The target is the bacillithiol system redox-active protein YtxJ from Bacillales, and the binder is a nanobody. Nothing here is measured in a lab: both the structures and the verdict on each change are computed.

Target: MVMSKIETEEQFNELLKEDTFLLFKHSVTCPVSAEAFEQYERYILENEQLKTAYLAVQEARPLSNYVAETFDVKHQSPQAILFKSGKPAWNESHWRITYDSLSKAITE

Starting design: QVQLVESGGGLAKPGGSLRLSCVATGTISNINYMGWYRQAPGKDRELVAEISSDGVTPYADSVKGRFTISRDDAKNAVYLQMSDLKSEDTAVYYCNILIPLVEDDDDNYALYWGQGTRVTVSS

The two are predicted to dock like this:
């Protein structure tokens, strides 16, 4: 499993250069986020070609705010945001982040 | 702890109507999202409708125009008005709610599910 934890705008902006990039906003103290993170981990283990990173909201609040403000995607946590060609194409939050919802968003 | 009690299920004829209720009891602050899901025998649980505190109400395509979700925050309740019922609506219907663990904390939530109420649509 290769999953990058990011904390800075520079790290995020490098990943945003990819054709497809999945960002996960994780809340490290939230049980709903823990369950969604397990779904995310399972998905990326089975889809190793996917460019992805997560941030921990409690540790990288400035980066989390930067993403929400720059792309006009209302902050949620947990939240998954799919970027295509540097623009948000899909997002989902809370219990709605599942292996299946991630798979549908990425393959459809 | 929070408990959810669904009611209003039962037997209906095609074209008929039912109204499901789900009431949350316990120590509850604000409820961010309330929703209805259903599970037919041998199938996965699927979204029927949900309603956020902001009033956003997504519906499954199969129920649009026939079902209406509403909430009553004073009673901590969510309702599903089901009209023009079809045999494919036969399922166990579950409600769920998402509530903050700490008041005014956008990053910490708990999710609760009800026990389910059975809806059967047959001629």
């Amino acid at each position: 499993m290769v999953m990058s934890k990011i904390e800075t705008e520079e790290q995020f902006n490098e990943l945003l250069k990819e054709d497809t990039f999945l960002l996960f906003k994780h809340s490290v103290t939230c049980p709903v986020s823990a369950e969604a993170f397990e779904q995310y981990e399972r998905y990326i283990l089975e889809n190793e070609q996917l460019k992805t990173a997560y941030l921990a909201v409690q540790e990288a609040r400035p980066l989390s705010n930067y993403v929400a403000e720059t792309f006009d995607v209302k902050h949620q946590s947990p939240q998954a945001i799919l970027f295509k060609s540097g623009k948000p194409a899909w997002n989902e939050s809370h219990w709605r982040i599942t292996y299946d919802s991630l798979s549908k968003a990425i393959t459809e | 702890q929070v408990q959810l009690v669904e009611s209003g299920g039962g037997l209906a004829k095609p074209g008929g109507s039912l109204r499901l209720s789900c009431v949350a009891t316990g120590t509850i602050s604000n409820i961010n999202y309330m929703g209805w899901y259903r599970q037919a025998p041998g199938k996965d649980r699927e979204l029927v409708a949900e309603i956020s505190s902001d009033g956003v109400t997504p519906y499954a395509d199969s129920v649009k125009g026939r079902f209406t979700i509403s909430r009553d925050d004073a009673k901590n309740a969510v309702y599903l008005q089901m009209s023009d019922l079809k045999s494919e609506d036969t399922a166990v219907y579950y409600c769920n709610i998402l509530i903050p663990l700490v008041e005014d904390d956008d990053d910490n939530y708990a999710l609760y599910w009800g026990q389910g109420t059975r809806v059967t649509v047959s001629s």

Numbering runs sequentially along each chain, not by an antibody scheme. The binder's Tyr33 (CDR1), Tyr37 (framework), Leu98 and Leu111 (CDR3) gather around the target's loop residue Trp95, while its Glu50 (CDR2) forms a salt bridge with the target's Arg96. Further along CDR3, Leu101 rests on the target's Pro31 and Tyr109 on its His94. Binder Asp107 pairs with the target's Arg61 and hydrogen-bonds to its Ser27, His75 and Ser77, and binder Asn108 engages its Thr29 and Cys30.

Each design changes the reference, meaning the best binder so far.

## Design 1

After Asn96Leu/Tyr109Thr, does the binder hold the target more or less avidly?

Prediction: much less avidly. In the reference, binder Asn96 in CDR3 grazes the target's Trp95, and Tyr109 leans on its His94. The variant has no reliable pose, so neither change can be singled out.

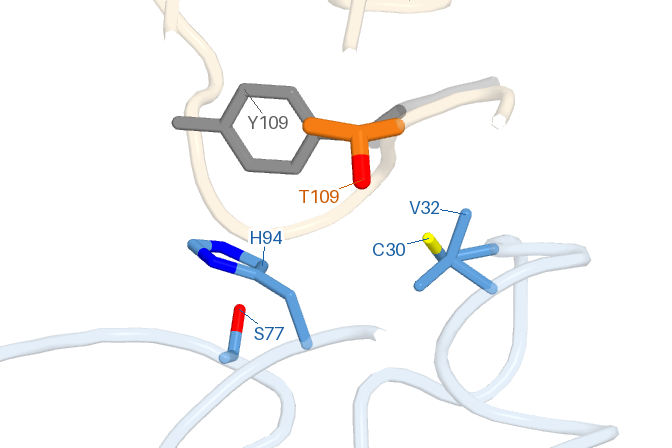
Tyr109Thr laid onto the reference's pose near target Val32 and His94, with the old side chain gray, the new orange and target residues blue. Dashes in these pictures mark polar contacts in a single prediction; the text follows the consensus of the predictions, so the two can differ.

## Design 2

Weaker or stronger: the binder with Asn96Gln/Leu98Tyr/Leu101Phe/Tyr109Leu?

Prediction: far weaker, with no settled pose. Rings replace the leucines lying against the target's His94, Trp95 and Pro31. Crowding is plausible, though the other changes may contribute.

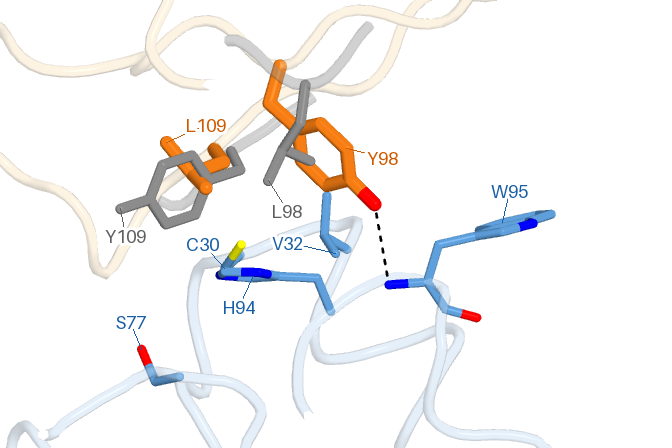
Leu98Tyr and Tyr109Leu with target His94 and Trp95.

## Design 3

How does Val102Tyr/Tyr109Thr fare against the reference?

Prediction: far worse. Binder Val102 in CDR3 has no lasting contact to lose, while Tyr109 gives up the ring that meets the target's His94. Without a dependable pose, the cause stays open.

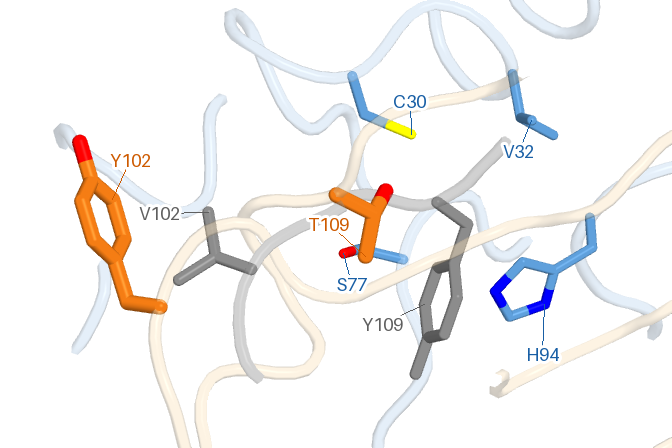
Tyr109Thr and Val102Tyr with target Cys30, Val32 and His94.

## Design 4

Should we consider Tyr33Ile/Asn96Met a downgrade?

Prediction: yes, a downgrade. Both positions border the target's Trp95, and both new side chains are hydrophobic. Yet no clear pose emerges, so a greasy residue beside an indole is evidently no guarantee.

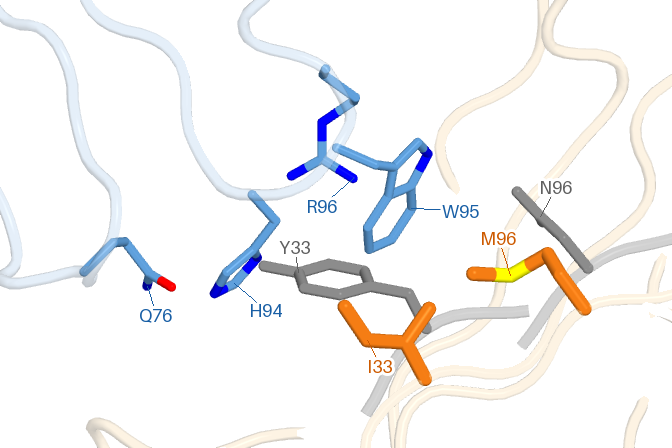
Tyr33Ile and Asn96Met with target Trp95 and Arg96.

## Design 5

Is Tyr33Phe/Leu98Val worth pursuing for binding?

Prediction: no, it binds much worse and cannot be placed reliably. Phenylalanine keeps the ring facing the target's Trp95 but drops the hydroxyl. Valine may be too short to reach the target's His94 and Trp95 as leucine does.

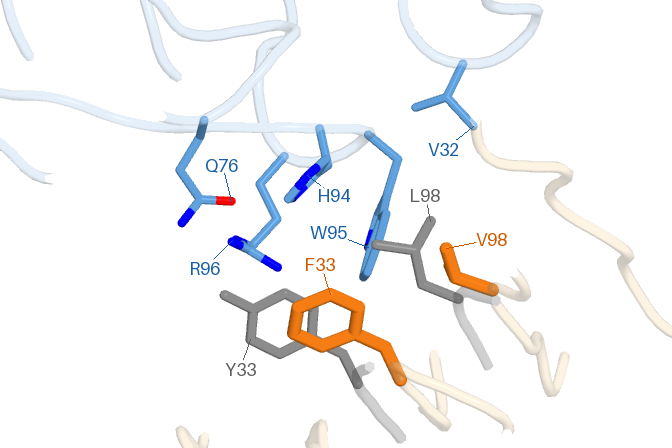
Tyr33Phe and Leu98Val with target His94 and Trp95.

## Design 6

Does Asp107Glu/Asn108Gln make binding more or less avid?

Prediction: less avid, with an uncertain pose. Each side chain keeps its chemistry but grows by one carbon. Hydrogen bonds depend on distance, so the extra length may upset the network with the target's Ser27, Thr29, His75 and Ser77.

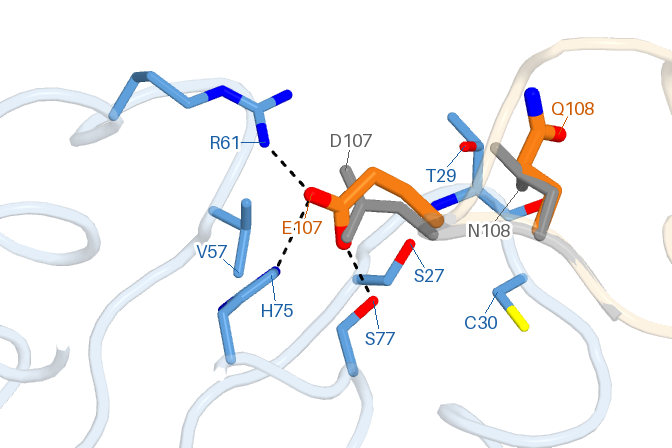
Asp107Glu and Asn108Gln with target Thr29, Arg61, His75 and Ser77.

## Design 7

Weaker or stronger: Glu50Tyr/Asp107Thr/Tyr109Arg/Leu111Val?

Prediction: far weaker, and no firm pose results. The binder loses the acids that pair with the target's Arg96 and Arg61, gains a positive charge and shortens a contact with target Trp95. Lost charge pairing is a likely contributor.

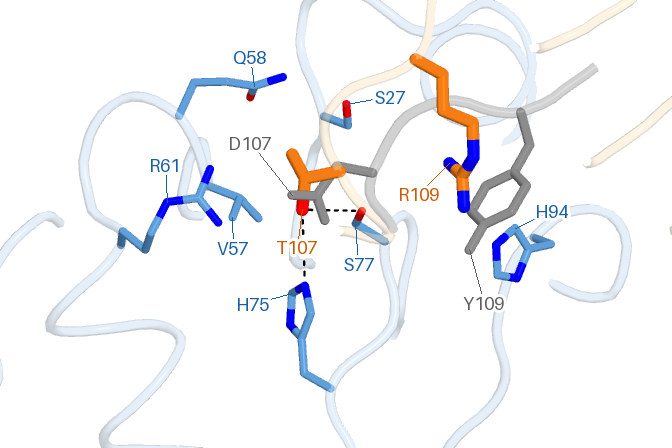
Asp107Thr and Tyr109Arg with target Arg61, His75 and His94.

## Design 8

How does Leu98Tyr/Tyr109Asp compare with the reference?

Prediction: it fares far worse. Both original residues lie against the target's His94; one becomes bulkier, the other small and charged. Either could spoil that packing, and there is no trustworthy pose to tell us which.

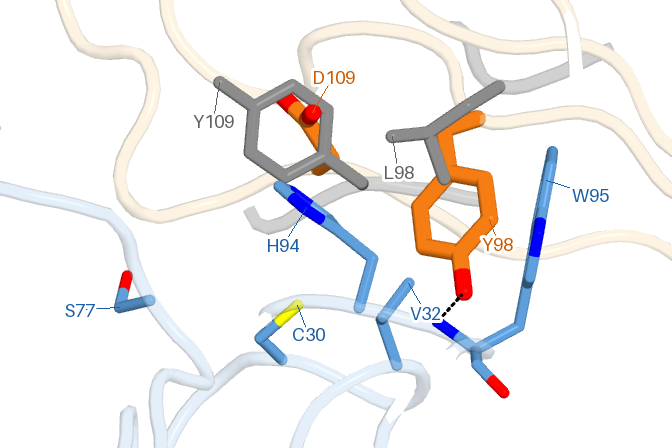
Leu98Tyr and Tyr109Asp with target His94 and Trp95.

## Design 9

Is Asn96Leu/Ala110Gly a downgrade?

Prediction: no, an upgrade, and both changes carry forward. Binder Leu96 now packs against the target's Trp95, a sensible match of hydrocarbon and indole, although binder Tyr37 loses its packing there. Gly110, like the alanine, only brushes the target's Val32. Since Leu96 also appears in Design 1, its company evidently matters.

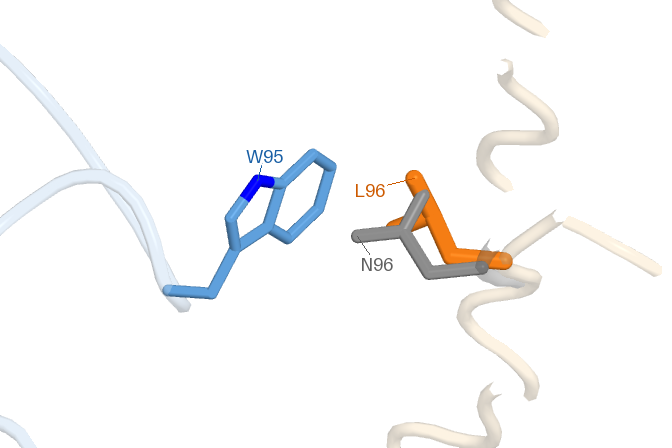
Asn96Leu with target Trp95.

## Design 10

Is Asp106Glu/Tyr109Thr worth pursuing?

Prediction: no, binding is much worse. Binder Asp106 in CDR3 only skims the target's Ser77, and Tyr109 covers its His94. The variant finds no convincing pose, and the contacts cannot say why.

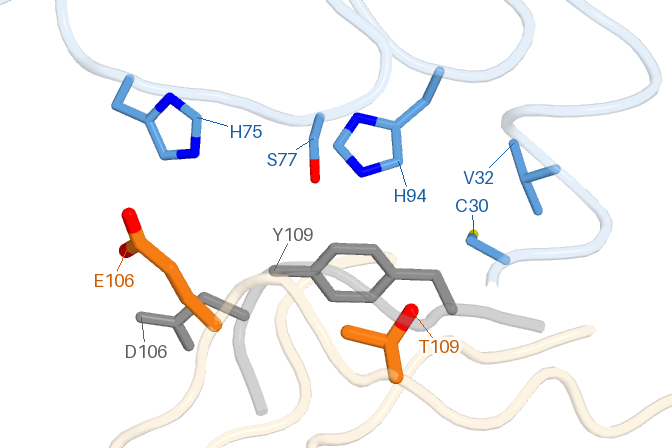
Tyr109Thr and Asp106Glu with target His75, Ser77 and His94.

## Design 11

After Tyr33Asp/Glu50Asp/Leu101Val/Gly110Trp, is binding more or less avid?

Prediction: less avid. Both new aspartates meet the target's Trp95 and form salt bridges with its Arg96, and Asp33 hydrogen-bonds to its His94. But Val101 no longer reaches the target's Pro31, and Trp110 finds no steady partner. Binder Tyr37 loses its hydrogen bond to Trp95, and binder Asn108 loses part of its hold. These losses seem to outweigh the added charge pairing.

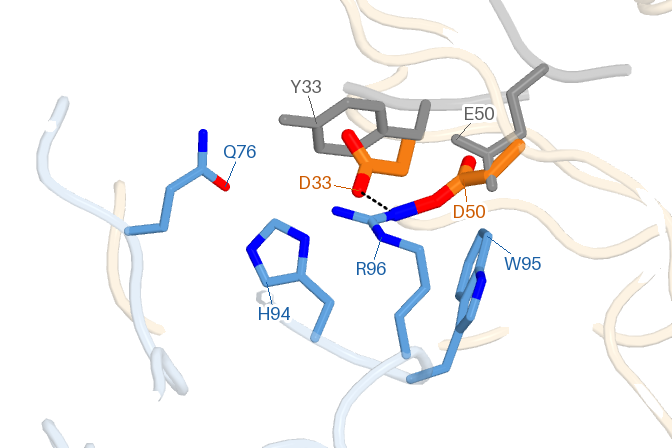
Tyr33Asp and Glu50Asp with target His94, Trp95 and Arg96.

## Design 12

Weaker or stronger: Asp54Glu/Tyr109Thr?

Prediction: stronger, so this becomes the reference. In CDR2, the longer Glu54 reaches the target's Lys74 for a salt bridge that aspartate does not make. Thr109 only grazes the target's Cys30, Pro31, Val32 and His94, and binder Asn108 lets go of Cys30. The bridge may explain the gain, but it is not tested alone. Thr109, present in Designs 1, 3 and 10, proves tolerable here.

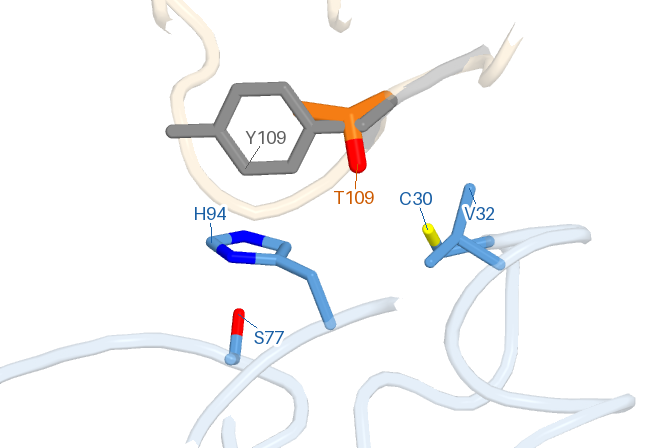
Tyr109Thr with target Cys30, Val32 and His94.

## Design 13

How does Ser29Thr/Tyr33Val/Glu103Pro/Asp106Glu fare?

Prediction: better, and all four changes are kept. The smaller Val33 still packs against the target's Trp95, and Glu106 trades a glancing touch on target Ser77 for packing on His75. Binder Thr29 and Pro103 make no steady contact, though proline might stiffen CDR3. Glu106 and Thr109, the pair from Design 10, now coexist well, so background matters.

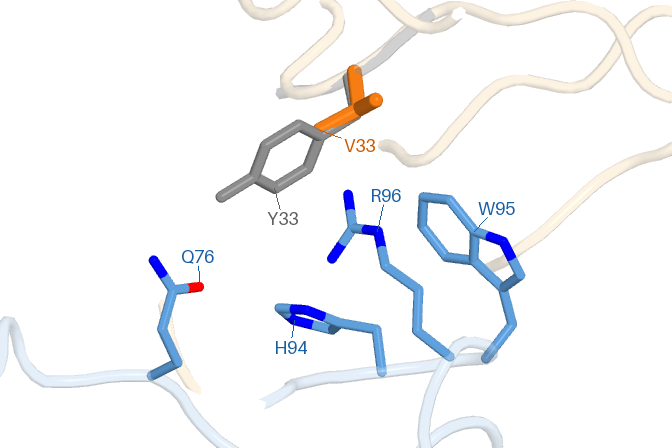
Tyr33Val with target His94, Trp95 and Arg96.

## Design 14

Is Glu50Arg/Leu98Ala a downgrade?

Prediction: yes, a steep one, with no credible pose. A positive charge replaces the acid facing the target's Arg96, and alanine removes most of the side chain against its His94 and Trp95. Repulsion and a cavity are both plausible.

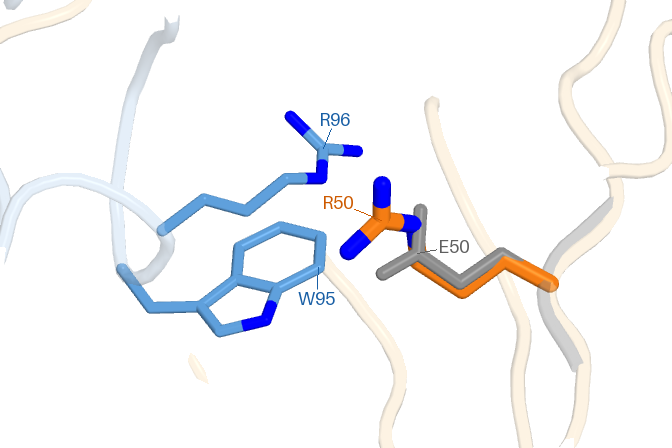
Glu50Arg laid onto the reference's pose near target Trp95 and Arg96.

## Design 15

Is Asn32Leu/Val33Tyr worth pursuing?

Prediction: not for binding, which is about unchanged, so the reference stays. Binder residue 32 makes no steady contact either way. The restored Tyr33 packs on the target's Trp95 and hydrogen-bonds to its Gln76, and binder Leu98 picks up target Val32. Meanwhile, binder Tyr37 and Glu106 lose packing on Trp95 and His75, perhaps cancelling the gains.

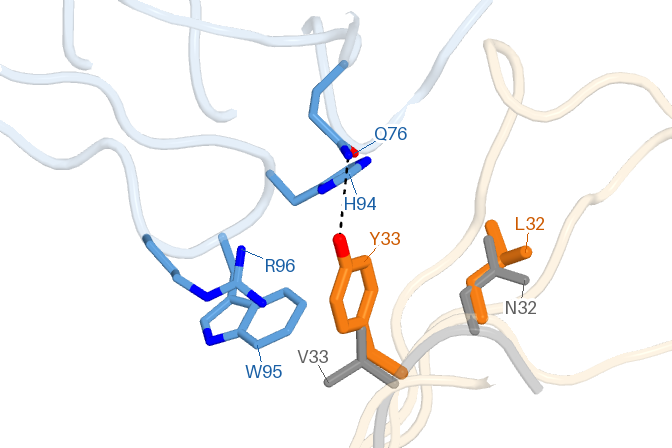
Val33Tyr and Asn32Leu with target Gln76 and Trp95.

## Design 16

Does Gly110Leu/Leu111Glu bind more or less avidly?

Prediction: far less avidly, with the pose unresolved. A charge replaces the leucine against the target's Trp95, probably a poor match for the indole. Binder position 110 also gains bulk near target Val32, where room may be limited.

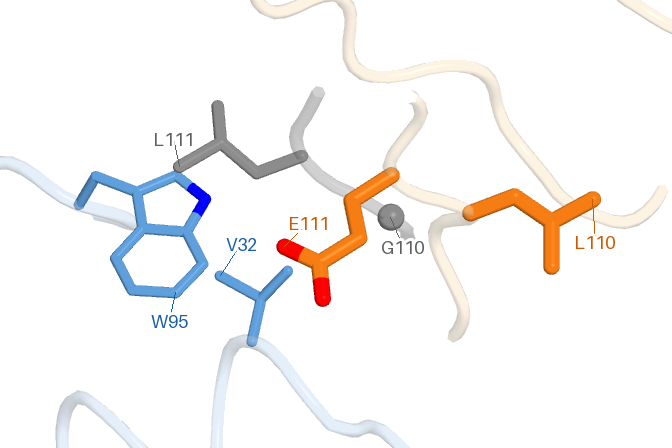
Leu111Glu and Gly110Leu with target Val32 and Trp95.

## Design 17

Weaker or stronger: Asn30Arg/Pro58Lys?

Prediction: neither, and the reference stands. Binder residue 30 in CDR1 stays clear of the target. Lys58 in CDR2 gains a salt bridge with the target's Glu92, while binder Glu50 loses packing on target Trp95. A new ion pair need not bring a net gain.

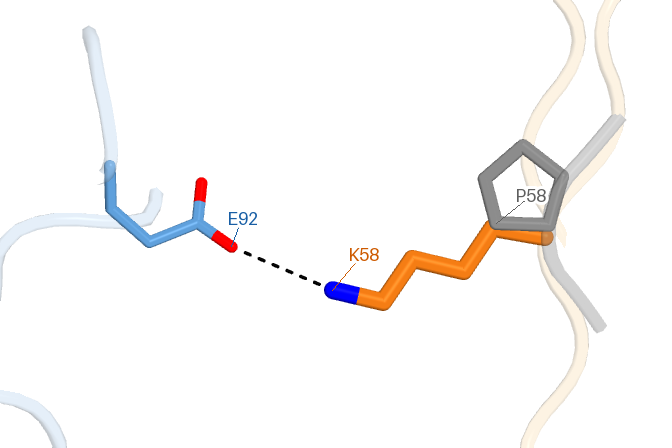
Pro58Lys with target Glu92.

## Design 18

How does Glu50Gln/Glu106Leu fare against the reference?

Prediction: far worse, with no secure pose. Glutamine has glutamate's shape but cannot form the salt bridge with the target's Arg96. Leucine removes another acid, beside target His75, so the two effects cannot be separated.

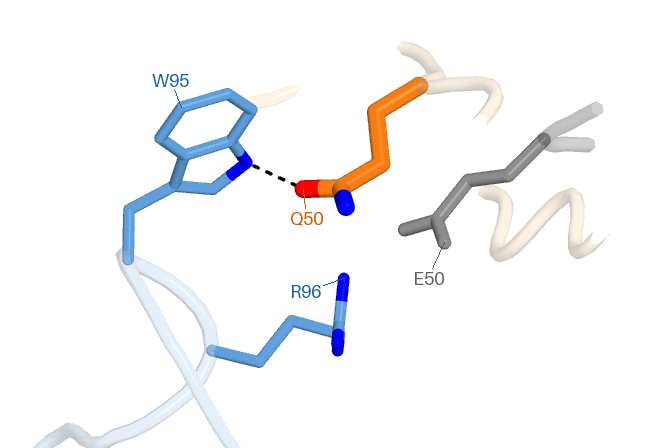
Glu50Gln with target Trp95 and Arg96.

## What the target wants

The best overall is Design 13, predicted to bind far better than the start, with a confidently modelled interface. It carries Ser29Thr/Tyr33Val/Asp54Glu/Asn96Leu/Glu103Pro/Asp106Glu/Tyr109Thr/Ala110Gly.

Final design: QVQLVESGGGLAKPGGSLRLSCVATGTITNINVMGWYRQAPGKDRELVAEISSEGVTPYADSVKGRFTISRDDAKNAVYLQMSDLKSEDTAVYYCLILIPLVPDDEDNTGLYWGQGTRVTVSS

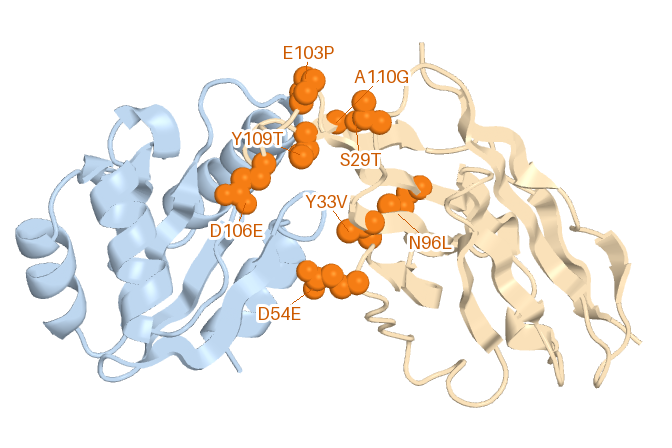
The final complex, target pale blue and binder pale orange, with side chains that differ from the start as orange spheres.

The predictions favor surrounding the target's Trp95 with hydrophobic binder residues: leucines at 96, 98 and 111, valine or tyrosine at 33, and Tyr37, which also hydrogen-bonds to it. Binder Leu98 additionally covers target His94, and Leu101 covers Pro31.

Around that core, they favor binder acids: Glu50 against the target's Arg96, Glu106 against its His75, and Asp107 among its Ser27, Arg61, His75 and Ser77. The contacts of binder Glu54 and Asn108 do not persist in the final model, so they look less central. Binder Asp44 sits near the target's Asp100, a possible repulsion left untested.

The predictions argue against removing the charge at binder position 50, replacing Asp107, resizing Leu98 or Leu101, adding bulk at 110, or shrinking or charging Leu111. Every change here comes with others, so these are patterns rather than isolated effects, and as Tyr109Thr shows, one change can fare very differently in different company.